# A nanobody against a streptococcal DUF3862 protein

A lone lysine supplies the only positive charge in a mostly helical patch on the target, a DUF3862 domain-containing protein from Streptococcus. Acidic, polar and hydrophobic side chains make up the rest of the site.

Target sequence: MKSKKLYYVTALVLASLSLAACSNTNNQTKTTTTSSSTNQIQAKNQDVRLSFNKVTTGTAANNFQGGSTLEQLVALFGQPTTHEQRQAGDATVEAYTWQIDAVSIEAQLYNNSTIAKSISNFSFIRDAKTSLADYQKLKVGQTTYSQAVQLLGEPDVMSHAVSSDAEQGQAIWTSGLKGESGTQIQLTFTNSVLATENQVGLTN

Starting nanobody: EVQLVESGGGLVQTGDSLRLSCAASGSDLSDGVMAWFRQAPGKQRELVARVIGSEGTIYADFAKVRFTISRDTAKQTVYLQMSSLRPEDTAVYYCAVFHDGELYWGQGTQVTVSS

Computed backbone of the complex, before any changes:
Amino acid sequence: MKSKKLYYVTALVLASLSLAACSNTNNQTKTTTTSSSTNQIQAKNQDVRLSFNKVTTGTAANNFQGGSTLEQLVALFGQPTTHEQRQAGDATVEAYTWQIDAVSIEAQLYNNSTIAKSISNFSFIRDAKTSLADYQKLKVGQTTYSQAVQLLGEPDVMSHAVSSDAEQGQAIWTSGLKGESGTQIQLTFTNSVLATENQVGLTN
Amino acid sequence: EVQLVESGGGLVQTGDSLRLSCAASGSDLSDGVMAWFRQAPGKQRELVARVIGSEGTIYADFAKVRFTISRDTAKQTVYLQMSSLRPEDTAVYYCAVFHDGELYWGQGTQVTVSS
């Protein structure tokens, strides 16, 4: 009997281009109309980012069912920008992408159930409150994803995927951090527990 | 149980305007995503527009110019204002709400646009 194994590959893209674009515009003269249009784009993209939190993935225990269906994703993000079939281990999955302004979303579905999701090219506009001391409270092998969000705030970008072997997550913070431009936190999770941690540039 | 009741469909002429309404009940849907879908004969159901909150809108390409989605959160009601209607807009229009991981559907309202 042939067993099906699902692998996933999700790539998180650093928001460095978005951050660099914001830095460049800080030194430019702009009109009131430009500022109003920028606020509308940010508000829409934040709504998209928060809608991403409503996407659920299936579980290996439930034969990867219970994840968001394509029609549910369409209600959240609109019609997909691209669609292709991919191999994920022994199974074929449907990969969909949405390009909404600069924000990129991908979902992979097995039997019309989301098994992998990712969002990239987004950064919140928020006060720099997360410090090196907050980061130092993380404990590899103990801190859950939920606890990391409680300590650090919502990640700017993230991915989550379910395979036959484990659930894997990645999360990146590029905003709300105490530090110079380019400050980041990068975490990975296995079965919702912190597996690796990395930071650049955090201060107290 | 979430219940959705659409109204406002009917037979209209090319170029007319029409406003669809959908009242939602049975749960607090303030954090939900409300949407309109449509299904023309022989075609797959497709998104027309969705709104989260009062201003978080996404439109299908065919709807961006001619249709406006809006929401009255206090009444838990979503509207679709359709302008410059064309025969190809003929379809059953479905109200939908995405809430707590589930997508709930109304029974649909027929819109028929004659030449």

Both the structures and each mutation's effect are inferred from computed models, not measured. Numbering runs sequentially along each chain and follows no antibody scheme. Every mutant is made from, and compared with, the baseline, meaning the best design so far. The nanobody meets the target with its framework as well as its loops CDR1, CDR2 and CDR3.

## CDR2 and its CDR3 partners

What happens when G56R puts an arginine in CDR2, where glycine only grazes target D47? The mutant scores far below the starting design, and no reliable bound arrangement emerges. A nearby acid does not guarantee a salt bridge, and the loop may need glycine's small size or backbone freedom.

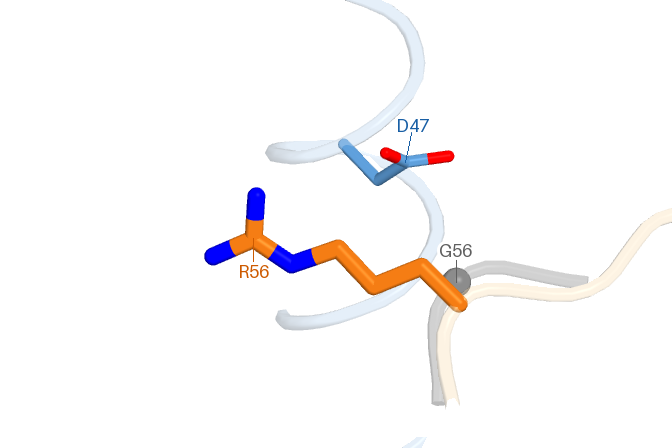
G56R beside target D47, with the old side chain in gray, the new one in orange and the target in blue. Each close-up shows one of several predicted models, with close polar atoms joined by dashes; the description keeps to bonds found in a majority of the models.

How do I52K and F98W fare together? In the binder, I52 of CDR2 rests against target D47, and F98 of CDR3 lies against target K54, Q72 and L76. The pair is predicted to impair binding severely, leaving the nanobody's placement uncertain. Either the long, charged lysine or the larger ring could be responsible.

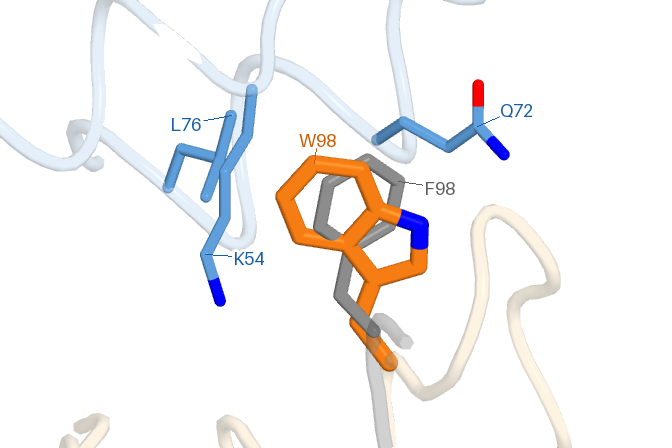
F98W with target K54, Q72 and L76.

What does R50H do to the CDR2 arginine that hydrogen-bonds to target S51 and the backbone of target L76? This mutant comes out far behind in the prediction, with no dependable model of the complex. Histidine is shorter and mostly uncharged, so it probably cannot span the same partners.

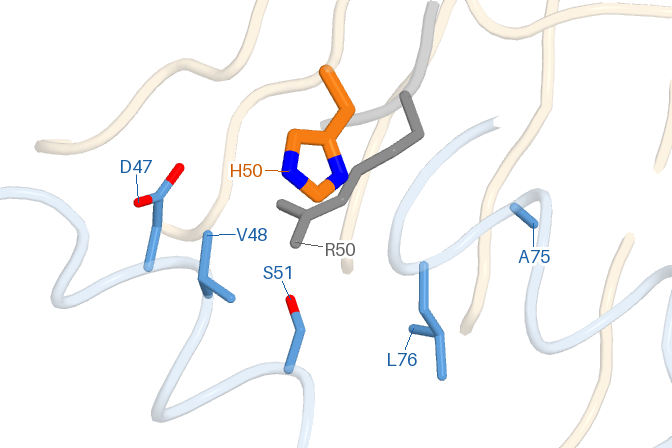
R50H with target D47, V48, S51, A75 and L76.

Does it matter if I58V trims a carbon from the CDR2 side chain that leans on target F77? The mutation is expected to hurt a great deal. Valine only skims target F77 and G78, which suggests that this hydrophobic contact depends on isoleucine's full reach.

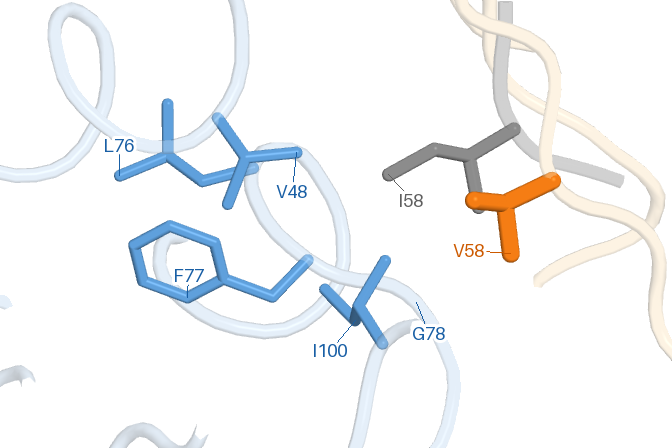
I58V near target F77, G78 and their neighbors.

What comes of combining E55F with L103I? Binder E55, in CDR2, makes faint contact with target D47, while L103, in CDR3, sits against target E71 and Q72. The combination scores far below the baseline and cannot be placed with confidence. An exposed aromatic ring or a side chain branching nearer the backbone might be at fault, but their effects are not separated.

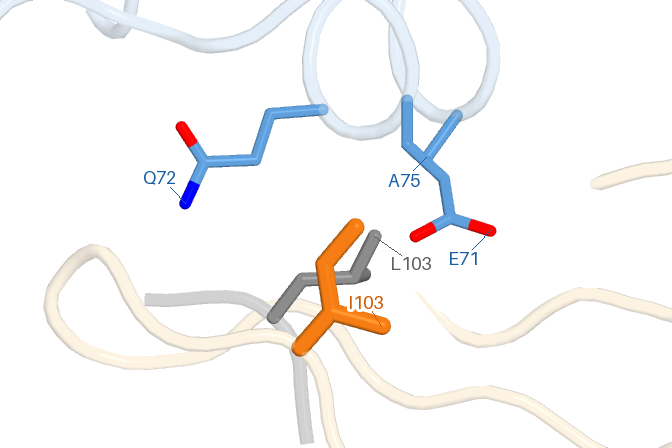
L103I with target E71, Q72 and A75.

And if I58P puts proline in place of the isoleucine against target F77? It is predicted to destabilize the complex greatly, and the binding geometry is left unresolved. Like valine, proline lacks isoleucine's reach, and its ring may also distort the local backbone.

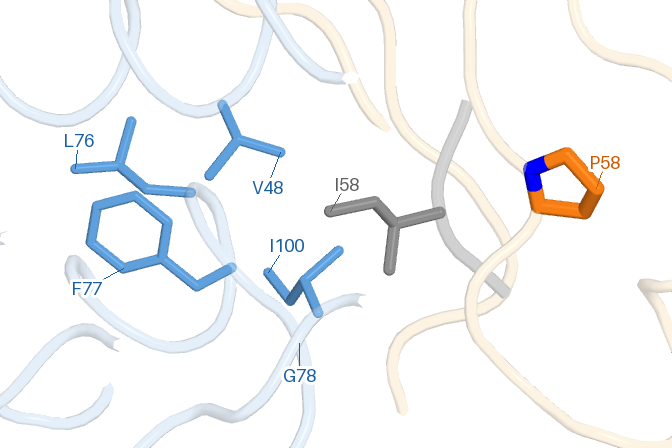
I58P with target V48, L76, F77, G78 and I100.

## CDR1 and the middle of the interface

What is the effect of G32S, at a CDR1 glycine with no lasting target contact? The mutant comes out ahead in the prediction and replaces the starting design as the baseline. Serine makes no steady contact either, so direct contacts do not explain the gain. One possibility is that it limits the loop's flexibility.

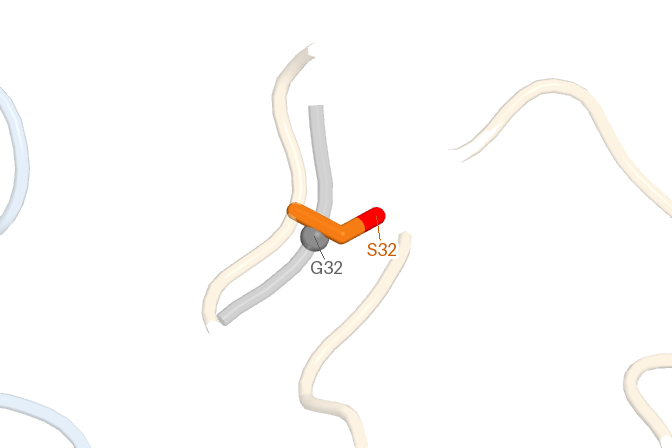
G32S, with no target residue close enough to be drawn.

How does the binder respond to V33I with L103M? Its V33, in CDR1, presses on target K54, and L103 meets target E71 and Q72. Together the mutations are expected to hurt, and neither is kept. I33 lies against target L76 instead of K54, and M103 retains Q72 but loses E71. Binder R50 gains a hydrogen bond to the backbone of target A75, while framework F37 loses its packing against target V74. The altered shapes may shift how the whole nanobody sits.

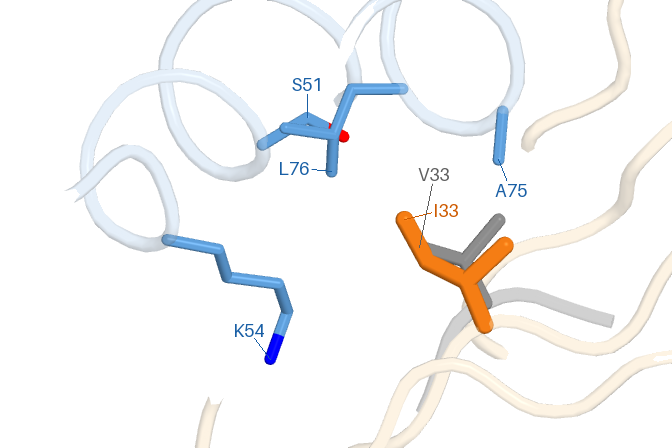
V33I with target S51, K54, A75 and L76.

What if F98V and E102V both put valine into CDR3? The F98 ring covers target K54, Q72 and L76, whereas E102 just brushes Q72. The mutant scores about level with the baseline, which stays as it is. V98 only grazes target A75 and L76, V102 still brushes Q72, and binder V33 picks up target L76. That repacking, or the removal of a negative charge, may offset the lost ring.

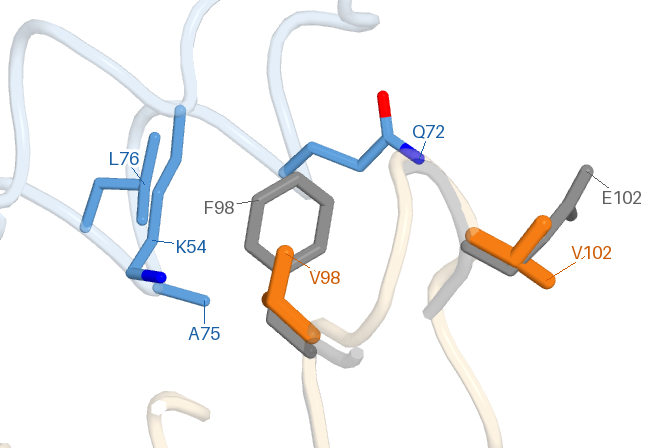
F98V and E102V with target K54, Q72, A75 and L76.

Where does R50Y lead? In the current baseline, R50 forms a salt bridge with target D47 and a hydrogen bond to the backbone of target L76. Tyrosine is predicted to impair binding sharply, and no trustworthy pose results. It can donate a hydrogen bond but, like histidine, probably cannot reproduce arginine's mix of charge and flexible reach.

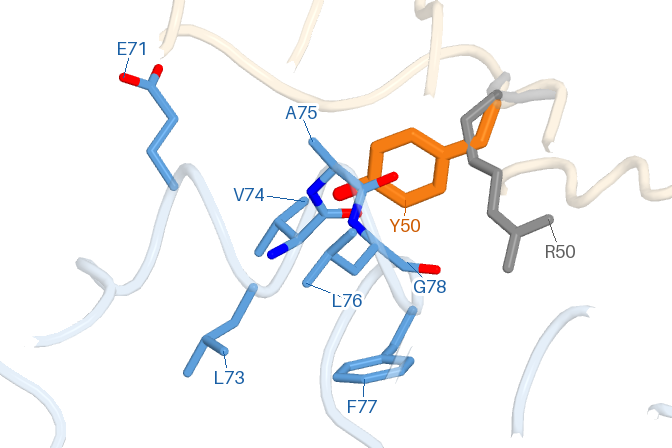
R50Y laid onto the earlier design's pose, with target E71 and L73 through G78.

How does L103Y fare, replacing the leucine against target E71 and Q72? It comes out far behind in the prediction, without a settled position on the target. A rigid ring may be too bulky for the space beside this helix.

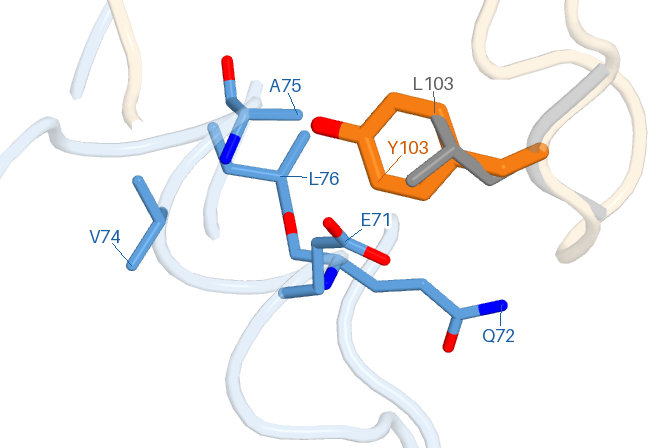
L103Y laid onto the earlier design's pose, with target E71, Q72, V74, A75 and L76.

## The loops around target D47, K54 and Q72

What do T57K and G101S do as a pair? Binder T57, in CDR2, lightly touches target D47, and G101, in CDR3, makes a backbone hydrogen bond to target Q72. The pair is predicted to stabilize the complex, and both mutations join G32S in the baseline. K57 has no persistent target contact, S101 keeps the backbone bond, and binder D31 gains a salt bridge with target K54. The benefit may be indirect, and neither mutation can be credited alone.

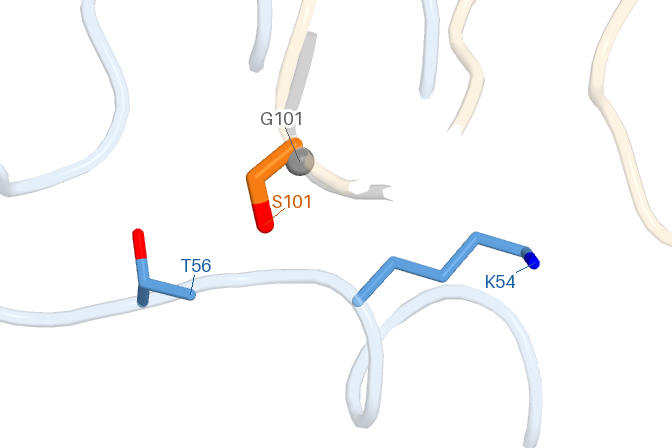
G101S with target K54 and T56.

What about I52T, at an isoleucine that by now only skims target D47, S51 and K54? The mutation is predicted to improve binding and is carried forward. Threonine nestles against target D47. Being smaller and partly polar, it plausibly suits an acidic neighbor better while keeping isoleucine's branch near the backbone.

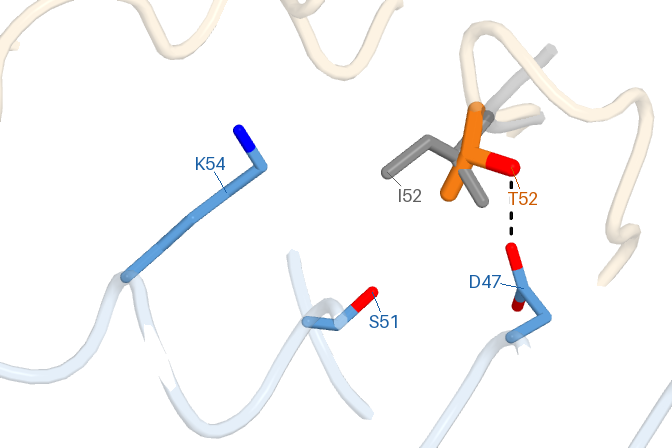
I52T with target D47, S51 and K54.

How does L103F compare with a baseline whose leucine now contacts target E71, Q72 and A75? It scores far lower. Phenylalanine touches the same residues, but binder S101 loses its backbone hydrogen bond to target Q72, and binder R50 gains one to the backbone of target A75. The ring may push CDR3 out of place, which would fit the tyrosine result too.

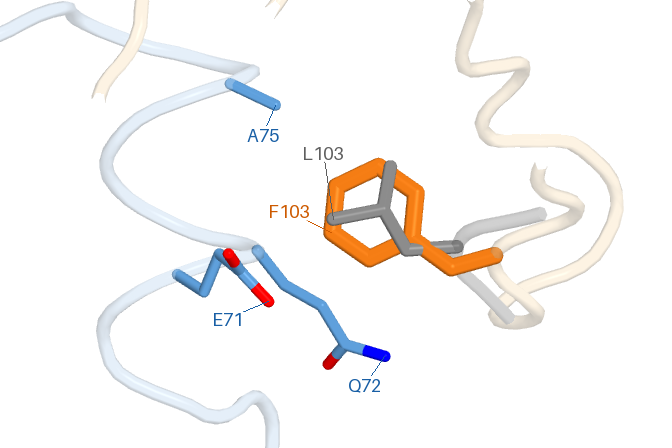
L103F with target E71, Q72 and A75.

What follows when V33G and S101A both shrink a side chain? Binder V33 rests on target K54 and L76, and S101 holds the backbone bond to target Q72. The mutant is expected to suffer badly, and its placement becomes unreliable. Losing valine's hydrophobic contact is a plausible cause, though losing serine's hydroxyl could also contribute.

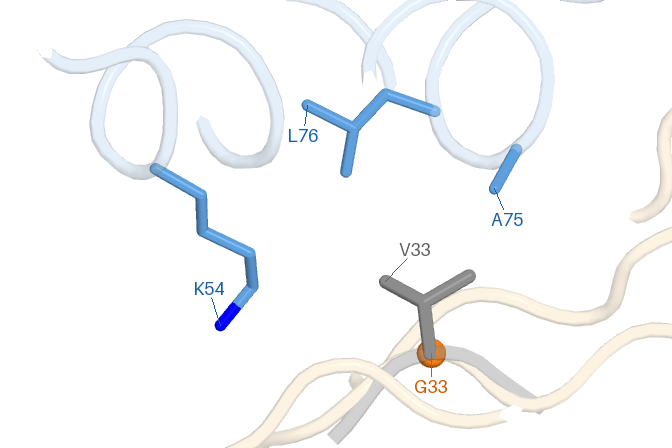
V33G laid onto the earlier design's pose, with target K54, A75 and L76.

What happens with V33L and T52N, which replace the valine on target K54 and L76 and the threonine on target D47? They are predicted to destabilize the complex greatly. L33 lies against target A75 and L76, leaving K54, and N52 only brushes target D47 and S51. Binder R50 again gains a bond to the backbone of target A75, perhaps a sign of a shifted fit.

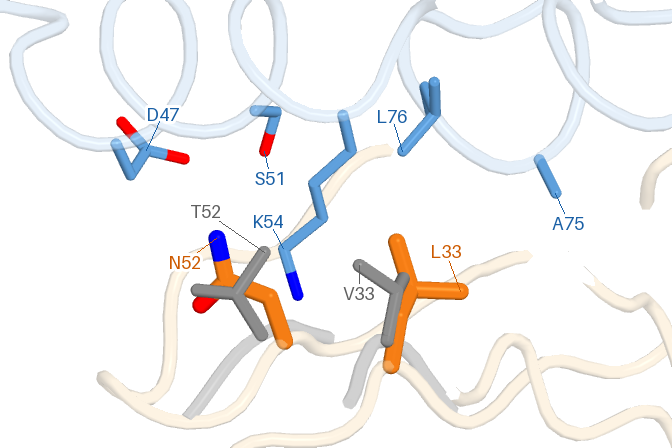
V33L and T52N with target D47, S51, K54, A75 and L76.

And what does T52N do alone, at the threonine against target D47? It too falls far below the baseline. Asparagine again makes only glancing contact with target D47 and S51, although the binder's framework L47 gains contact with target G78. Threonine's shape therefore seems to matter beyond its polarity. This mutation suffices for a large loss, so the effect of V33L remains unknown.

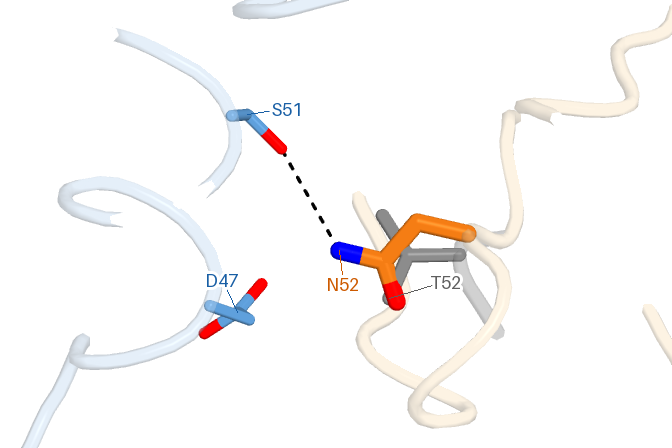
T52N with target D47 and S51.

## The whole interface

The best design carries G32S, I52T, T57K and G101S. It comes out far ahead of the start, with a confidently predicted interface.

Final sequence: EVQLVESGGGLVQTGDSLRLSCAASGSDLSDSVMAWFRQAPGKQRELVARVTGSEGKIYADFAKVRFTISRDTAKQTVYLQMSSLRPEDTAVYYCAVFHDSELYWGQGTQVTVSS

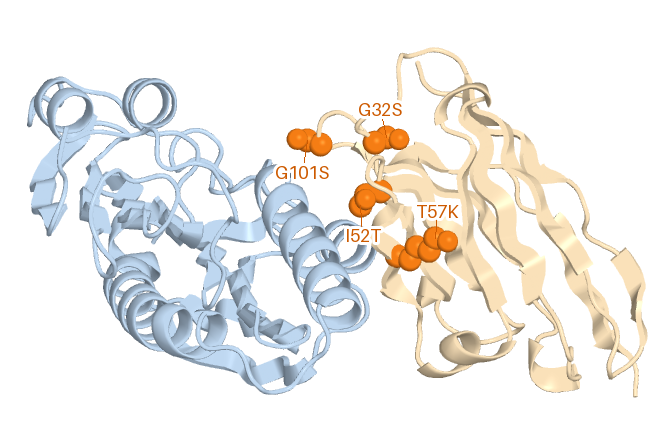
The final complex, with the target in pale blue, the binder in pale orange and the side chains that differ from the start as orange spheres.

The predictions favor a binder that closely covers the target helix running from E71 to F77. Framework F37, L47 and W105 lie against it, and framework R45 forms a salt bridge with target E71, though none of these is tested by mutation. Binder position 58 prefers isoleucine against target F77. Position 103 does best with leucine against target E71, Q72 and A75, and position 33 with valine against target K54 and L76, although that valine is only varied alongside other mutations. Binder F98 appears more negotiable, at least when E102 changes with it.

Among the polar contacts, the models favor arginine at binder position 50, linking target D47, S51 and the L76 backbone, and threonine at position 52 beside target D47. Binder D31 and S101 add backbone hydrogen bonds to target K54 and Q72, respectively. Serine at binder position 32 and the K57 and S101 pair are expected to help without new contacts of their own.

In the binder, the predictions argue against aromatic rings at 50 or 103, valine or proline at 58, asparagine at 52 and arginine at 56. They favor small adjustments in the loops around central side chains that keep their reach and shape.